Interviewer: The target is a bacterial Bro-N domain-containing protein: MEQKLVVFQNKKIRRVMHNEEWWFSVVDVIEALTDSLKPRDYWYAMKIRVKSEDEVELSTICRQLKLESSDGKKYLTDCANTEGLFRIIQSIPSKKRKLNYQRSIKTFGI

The starting minibinder is: MSEREEKLEFAFMGFAFLIGRGLMPFEDVEKLFEKRPEVYPTERAYRELMEAAKYVKDPEIRRKFEEFFERKRKRQ

The predicted pose of the binder on its target:
């Protein structure tokens, strides 16, 4: 008996309603899309690289909003709305892209 | 495919992943792309969007998702 599992992860992307739209934690999105073990370091390096290479300040499309962290405390966190995320995701380098939630995914009966 | 096209493709596929896992509401993505009528998914991104739609639990939201990106594909 083979169990095929489509995993709908409960890992949340933190979000807050601000000015009548949802704003999402940028580091949470990066972690979800890249499986980076150090998404905060990844995001910091990305801001520097994109400024250097494209002359774009990614921080200007973000807002610092309070979100709850894993320790239960709230911290100012870089957040973006969907427009900002669309721009940020475009800047993730091809080596780090991971878009395979469906790989979780069937197993043939052997 | 150009670097610009690859970046846009990945961004569409990223949104497909997030919407399909219930991590991002489709309505906010819909508003984004209605303001950008010139931005279209590649065929690969379109296929990933349609696959992601299958995991949207609310059937009315799933129908809206599918219809929206079908229109966006065809406007090319």
């Amino acid at each position: 008996m083979e169990q095929k599992l489509v995993v709908f992860q409960n890992k949340k992307i933190r979000r807050v309603m601000h000015n009548e739209e949802w704003w999402f934690s940028v580091v949470d999105v990066i972690e979800a899309l890249t499986d980076s073990l150090k998404p905060r370091d990844y995001w910091y390096a990305m801001k520097i690289r994109v400024k250097s290479e494209d002359e774009v300040e990614l921080s200007t499309i973000c807002r610092q909003l309070k979100l709850e962290s894993s320790d239960g405390k709230k911290y100012l966190t870089d957040c973006a709305n969907t427009e900002g995320l669309f721009r940020i995701i475009q800047s993730i380098p091809s080596k780090k892209r991971k878009l395979n939630y469906q790989r979780s995914i069937k197993t043939f009966g052997i | 495919m150009s670097e610009r096209e690859e970046k846009l493709e990945f961004a569409f596929m990223g949104f497909a992943f997030l919407i399909g896992r219930g991590l991002m509401p489709f309505e906010d993505v819909e508003k984004l792309f209605e303001k950008r009528p010139e931005v279209y998914p590649t065929e690969r991104a379109y296929r990933e969007l349609m696959e992601a739609a299958k995991y949207v639990k609310d059937p009315e939201i799933r129908r809206k998702f599918e219809e929206f990106f079908e229109r966006k594909r065809k406007r090319q």

Where do they meet?

Designer: The binder's first helix lies against the target's hydrophobic Leu33, Leu85, Phe86 and Ile89, with polar Glu83 and Gln90 nearby. Every structure and binding effect here is computed rather than measured.

Interviewer: Take the binder swaps p.Leu8Ile, p.Phe10Lys, p.Met13Gly and p.Arg36Tyr. On the target, Leu8 touches Phe86, Phe10 meets Ile89, Ile92 and Arg97, and Arg36 pairs with Glu83. Met13 has no steady partner.

Designer: Predicted binding is stronger, so this mutant becomes the baseline. The binder shifts and Ile8 loses contact, but Lys10 hydrogen-bonds to the target backbone at Gln90 and Ile92, Gly13's backbone to Arg97, and Tyr36 to Glu83. These bonds may outweigh the lost packing.

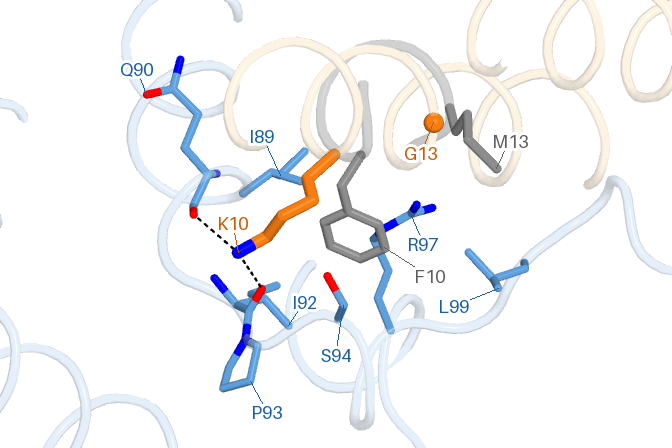
Swaps p.Phe10Lys and p.Met13Gly near target Gln90, Ile92 and Arg97, with old side chains gray, new ones orange and target residues blue. These views use one predicted model apiece and draw its polar contacts as dashes; the text goes by what most predictions agree on, which may be fewer bonds.

Interviewer: What about p.Lys7His, p.Lys10Trp, p.Phe17Gln and p.Leu23Ile? Lys10 makes those backbone bonds, while Lys7 touches target Gln90, Phe17 meets Leu33, Lys98 and Asn100, and Leu23 meets Lys11 and Ile13.

Designer: That scores far below the baseline. His7 and Ile23 gain hydrogen bonds, but Trp10 packs without Lys10's bonds and Gln17 only grazes the target. Losing both holds probably helps displace the helix.

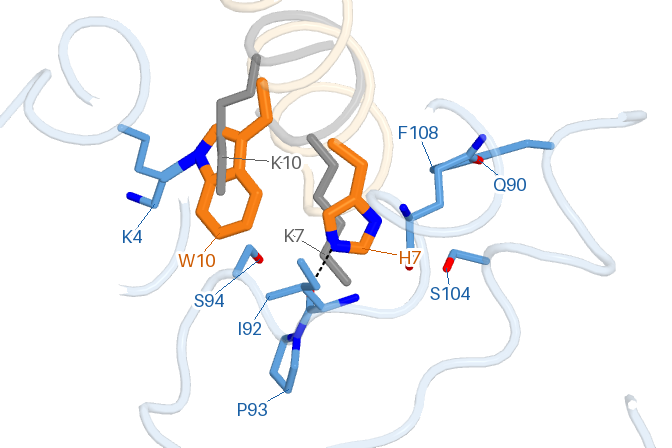
Swaps p.Lys10Trp and p.Lys7His, overlaid near target Gln90 and Ile92.

Interviewer: Next come p.Glu6Leu, p.Ala11Asn, p.Phe17Ser and p.Glu48Tyr. Glu6 is free, Ala11 touches target Phe86, Phe17 covers Leu33, and Glu48 pairs with Arg97.

Designer: The calculation strongly disfavors it. Asn11 bonds to target Gln90, but Lys10's bonds and the salt bridge disappear, and Ser17 hardly reaches Leu33. Small polar groups probably cover this greasy surface poorly.

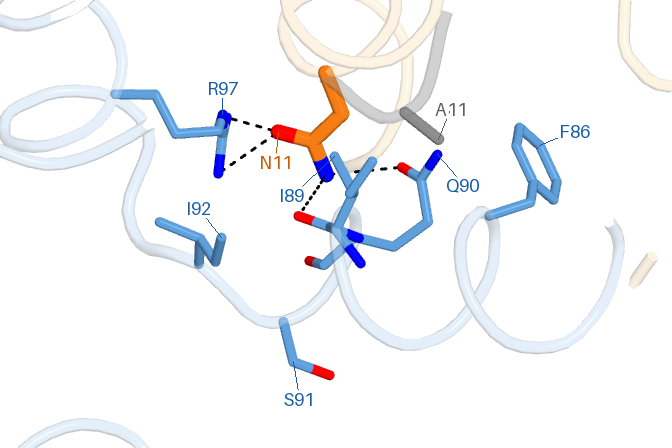
Swap p.Ala11Asn near target Phe86, Ile89 and Gln90.

Interviewer: And p.Phe17Leu, p.Val39Tyr, p.Glu51Asp and p.Tyr55Phe? Besides Phe17's contacts, Val39 touches target Phe86, Glu51 brushes Asn100 and Tyr101, and Tyr55 is free.

Designer: The modelled interaction gets much weaker. Leu17 still reaches target Leu33, Tyr39 keeps Phe86 and Phe55 finds Ile105. However, binder Gly13 and Ala16 lose backbone bonds and Phe33 leaves target Phe86, perhaps because the reshaped side chains fit less closely.

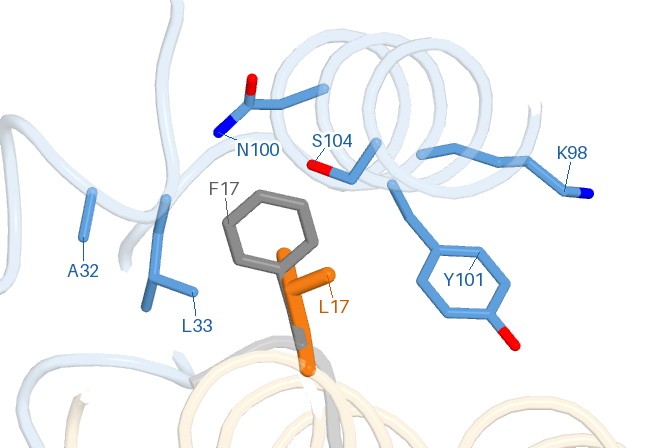
Swap p.Phe17Leu near target Leu33 and Tyr101.

Interviewer: Consider p.Lys10Phe, p.Gly14Ala, p.Arg44Glu and p.Tyr55Ser. Lys10 bonds to the target backbone, Gly14 skims Leu33, Ile89 and Arg97, and the others lack steady partners.

Designer: It comes out far behind in the prediction. Phe10 packs widely and Ala14 meets target Leu33 and Ile89, yet the binder moves and backbone bonds are lost. Added packing apparently cannot replace them.

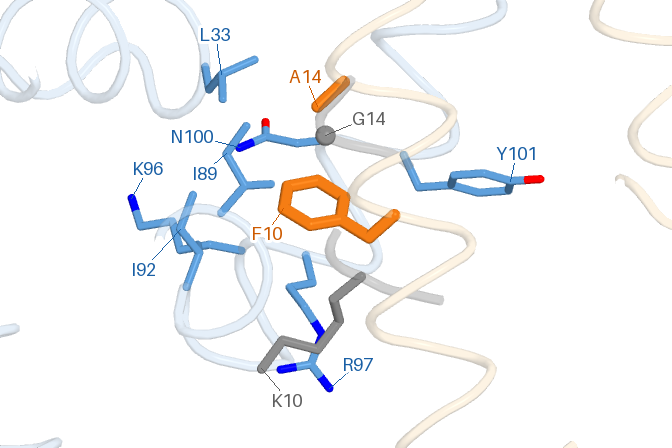
Swaps p.Lys10Phe and p.Gly14Ala near target Leu33, Ile89 and Ile92.

Interviewer: How about p.Pro25Ala and p.Tyr55Lys? Pro25, in a loop, rests on target Phe24, while Tyr55 touches nothing steadily.

Designer: This mutant scores above the baseline and replaces it. Ala25 only brushes target Trp22, and Lys55 is free. The binder resettles, giving up the Gly13 and Ala16 bonds, while Ala11 gains target Ile89, Phe17 gains Ala32, and Leu23's backbone bonds to Arg15. Removing proline may let the loop adjust.

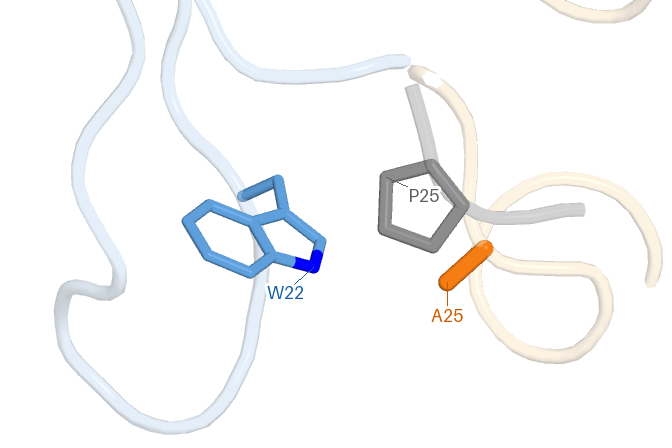
Swap p.Pro25Ala, overlaid near target Trp22.

Interviewer: Now p.Glu6Arg, p.Met24Thr, p.Asp28Asn and p.Tyr36Phe. Glu6 is free. On the target, Met24 touches Thr82, Asp28 bonds to Trp22's backbone beside the like-charged Glu21, and Tyr36 bonds to Glu83 and Arg87.

Designer: Predicted binding is much weaker, and no reliable arrangement emerges. Asn28 should ease the repulsion, but Phe36 lacks the bonding hydroxyl and Thr24 has less reach, which may matter more.

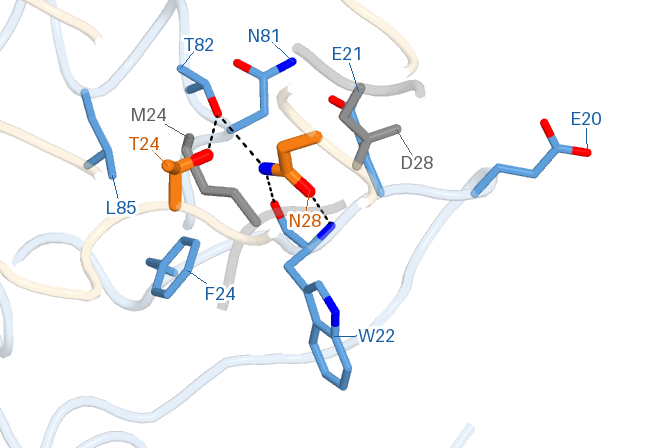
Swaps p.Asp28Asn and p.Met24Thr near target Glu21, Trp22 and Thr82.

Interviewer: What of p.Glu6Asp, p.Glu9Trp, p.Leu18Tyr and p.Met24Tyr? Both glutamates are free, Leu18 grazes target Ile13 and Leu85, and Met24 touches Thr82.

Designer: The mutant scores far lower. Its placement is too uncertain to read contacts from, though three new aromatic rings could crowd the fit.

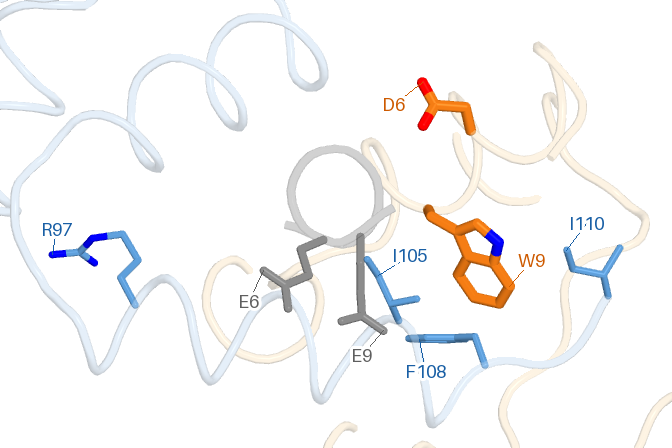
Swaps p.Glu9Trp and p.Glu6Asp with target Arg97, Ile105 and Phe108.

Interviewer: Take p.Phe17Tyr, p.Glu38Asp and p.Thr42Asn. Phe17 now sits against target Ile13, Ala32 and Leu33, and the other two have no steady partners.

Designer: The calculation favors it, making it the new baseline. Tyr17 keeps that packing and adds a hydrogen bond to target Gln9's backbone. Asp38 and Asn42 stay free, so the hydroxyl is the likeliest cause, although it isn't tested alone.

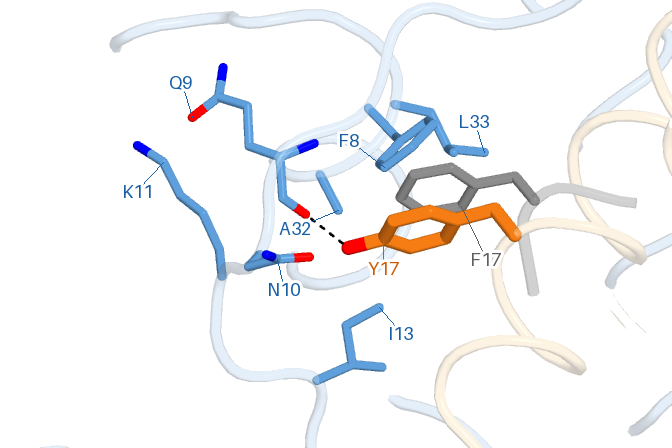
Swap p.Phe17Tyr near target Gln9, Ile13, Ala32 and Leu33.

Interviewer: And p.Tyr36Trp with p.Arg44Gln? Tyr36 bonds to target Glu83 and Arg87, and Arg44 now forms a salt bridge with Glu2.

Designer: The modelled interaction weakens sharply. Trp36 packs against target Thr82, Glu83 and Phe86 without those bonds, Gln44 loses contact, and Tyr17's bond breaks as the binder shifts. Those polar links probably help hold it in position.

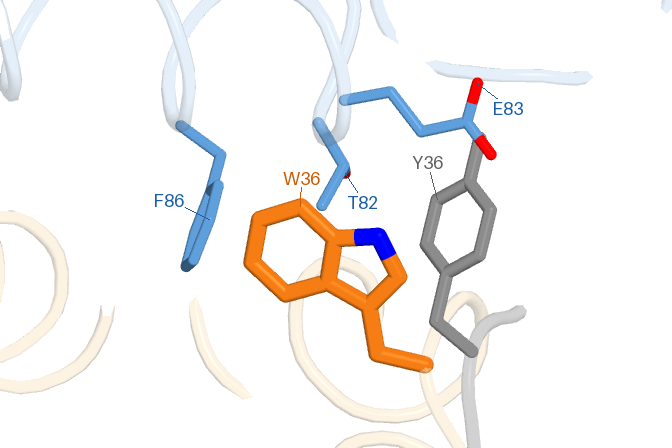
Swap p.Tyr36Trp, overlaid near target Thr82, Glu83 and Phe86.

Interviewer: Next are p.Ala11Gly, p.Tyr17Phe and p.Lys35Glu. Ala11 touches target Phe86 and Ile89, Tyr17 bonds to Gln9, and Lys35 pairs with Glu83.

Designer: It falls far behind in the prediction, with no dependable placement. Glycine can loosen a helix, Phe17 lacks the hydroxyl, and Glu35 would face another negative charge. Any of these could contribute.

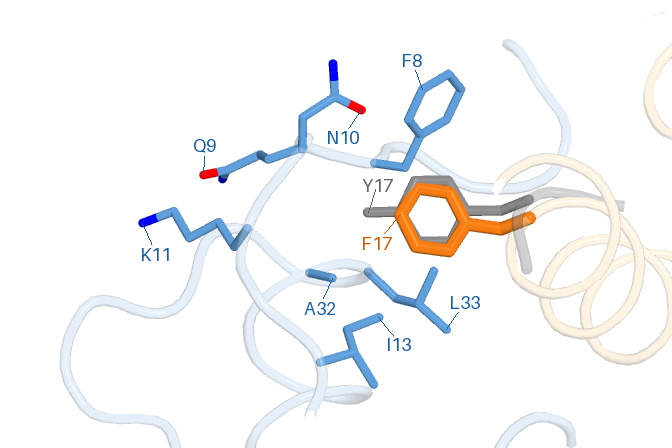
Swap p.Tyr17Phe, overlaid near target Gln9, Ile13 and Leu33.

Interviewer: What about p.Lys7Ile, p.Ala11Met, p.Phe12Ile and p.Arg21Tyr? Lys7 touches target Gln90, Ala11 and Phe12 share Phe86, and Arg21 meets Asn10 and bonds to Lys11's backbone.

Designer: This is heavily disfavored by the calculation, which cannot settle on a complex. Methionine may overfill alanine's space, and tyrosine may miss arginine's bond.

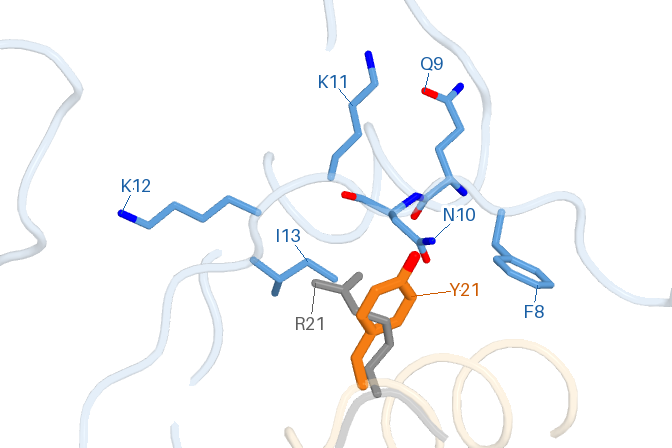
Swap p.Arg21Tyr, overlaid near target Asn10 and Lys11.

Interviewer: Consider p.Glu9Pro, p.Phe15Val, p.Tyr17Phe and p.Leu23Gly. Glu9 is free. On the target, Phe15 spans Thr82, Leu85, Phe86 and Ile89, Tyr17 bonds to Gln9, and Leu23 meets Ile13 and Arg15.

Designer: It scores well below the baseline, and its position is unresolved. Proline likely disrupts the first helix, while the other swaps remove packing surface or a hydrogen bond.

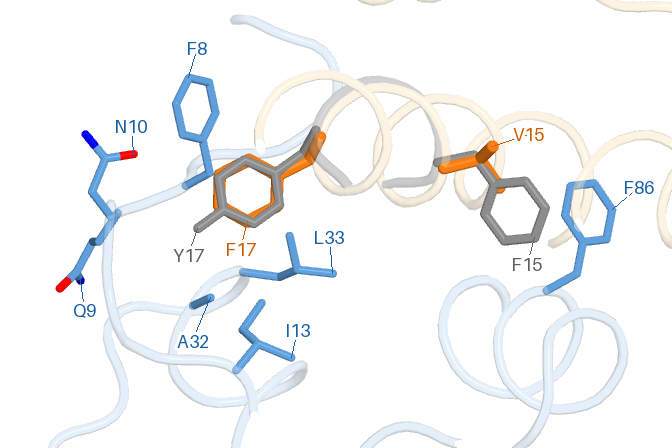
Swaps p.Tyr17Phe and p.Phe15Val, overlaid near target Gln9, Leu33 and Phe86.

Interviewer: Now p.Lys10Val, p.Phe12Ile, p.Gly14Leu and p.Asp28Tyr. Lys10 and Asp28 bond to the target backbone at Ile92 and Trp22, Phe12 touches Phe86, and Gly14 skims Leu33 and Ile89.

Designer: Predicted binding drops steeply. Val10 and Tyr28 pack without those bonds, Ile12 loses contact, and Leu14 meets target Phe8. Tyr17's bond moves from target Gln9 to Val7, suggesting that bulk at position 14 pushes the helix aside.

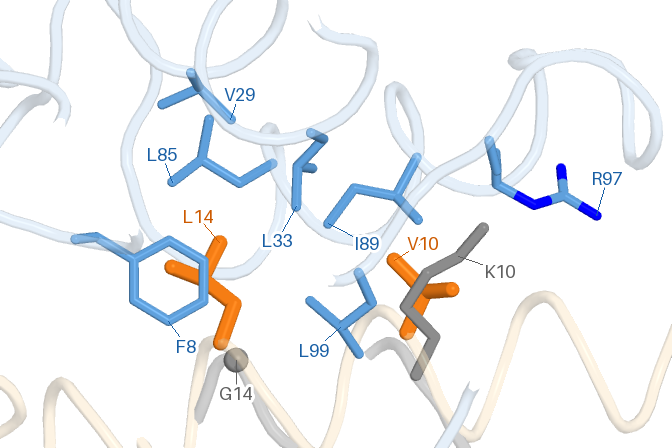
Swaps p.Lys10Val and p.Gly14Leu, overlaid near target Phe8, Leu33 and Ile89.

Interviewer: How about p.Glu9Leu and p.Phe15Leu? Glu9 has no steady partner, and Phe15 lies against the target helix around Phe86.

Designer: The mutant comes out a long way behind in the prediction, without a trustworthy binding position. Leucine is hydrophobic but probably cannot cover what the ring does, though the swap at position 9 may also matter.

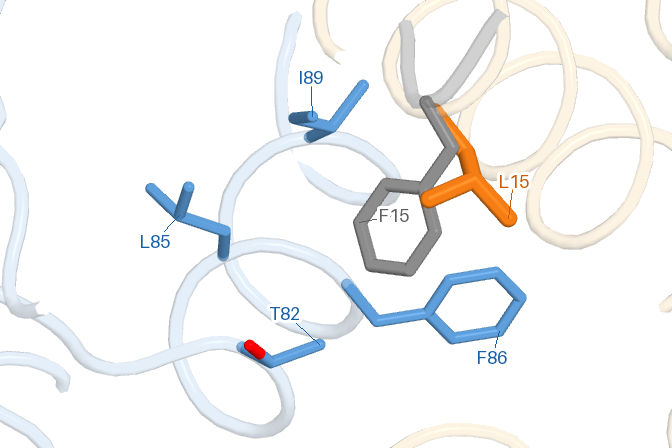
Swap p.Phe15Leu, overlaid near target Thr82, Leu85, Phe86 and Ile89.

Interviewer: And p.Phe15Met with p.Tyr36Phe? Phe15 fills that same patch, and Tyr36 bonds to target Glu83 and Arg87.

Designer: Again the modelled interaction is far weaker and the placement uncertain. Flexible methionine may be a poor substitute for a flat ring, but the missing hydroxyl at position 36 could be equally responsible.

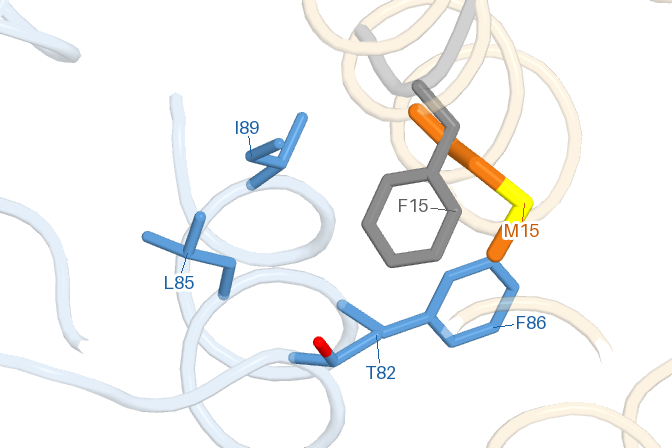
Swap p.Phe15Met, overlaid near target Thr82, Leu85, Phe86 and Ile89.

Interviewer: Take p.Ile8Val, p.Leu23Phe and p.Arg44Met. Ile8 brushes target Phe86 and Gln90, Leu23 packs against Ile13 and bonds to Arg15, and Arg44 pairs with Glu2.

Designer: The calculation disfavors it by a wide margin. Val8 remains peripheral and Phe23 keeps the backbone bond, but Met44 has no partner, and Tyr17 and Arg21 lose their bonds. The larger ring or the lost salt bridge may explain the binder's shift.

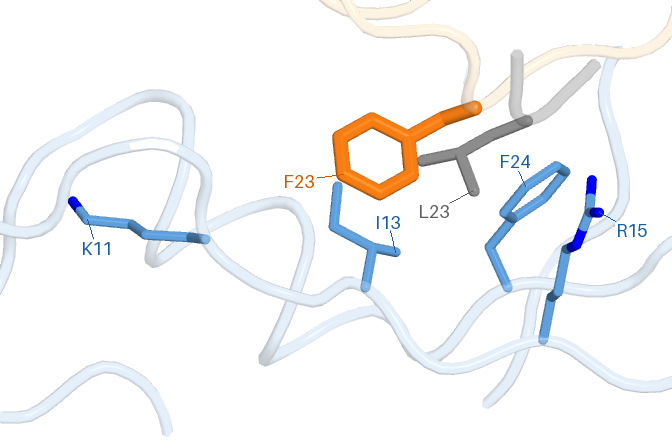
Swap p.Leu23Phe near target Ile13 and Arg15.

Interviewer: Which design is best overall?

Designer: The baseline that acquired Tyr17. It carries p.Leu8Ile, p.Phe10Lys, p.Met13Gly, p.Phe17Tyr, p.Pro25Ala, p.Arg36Tyr, p.Glu38Asp, p.Thr42Asn and p.Tyr55Lys, and scores far above the start, with a confidently predicted interface.

Its sequence is: MSEREEKIEKAFGGFAYLIGRGLMAFEDVEKLFEKYPDVYPNERAYRELMEAAKKVKDPEIRRKFEEFFERKRKRQ

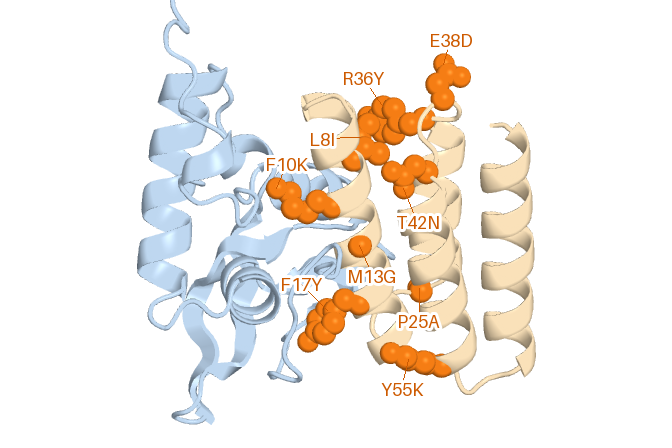
The final complex, with the target pale blue, the binder pale orange and side chains that differ from the start as orange spheres.

Interviewer: So what does this target want from a binder?

Designer: The predictions favor a hydrophobic center ringed by polar links. Binder Phe15 covers target Thr82, Leu85, Phe86 and Ile89, while Phe12, Leu32, Phe33 and Val39 gather around the target's Phe86. Small residues at binder positions 11 and 14 appear to let the helix sit close.

At the edges, tyrosines both pack and hydrogen-bond: Tyr17 with target Gln9, and Tyr36 with Glu83 and Arg87. Binder Lys10, Arg21 and Asp28 reach the target backbone, Leu23 lies against target Ile13 and Arg15, and Lys35 and Arg44 supply positive charges opposite Glu83 and Glu2.

The predictions argue against removing the ring at position 15, shrinking position 17, enlarging 11 or 14, and trading polar links for hydrophobic bulk. Because the swaps always come in groups, each preference is an inference, best supported where it recurs, as at positions 10, 15, 17 and 36.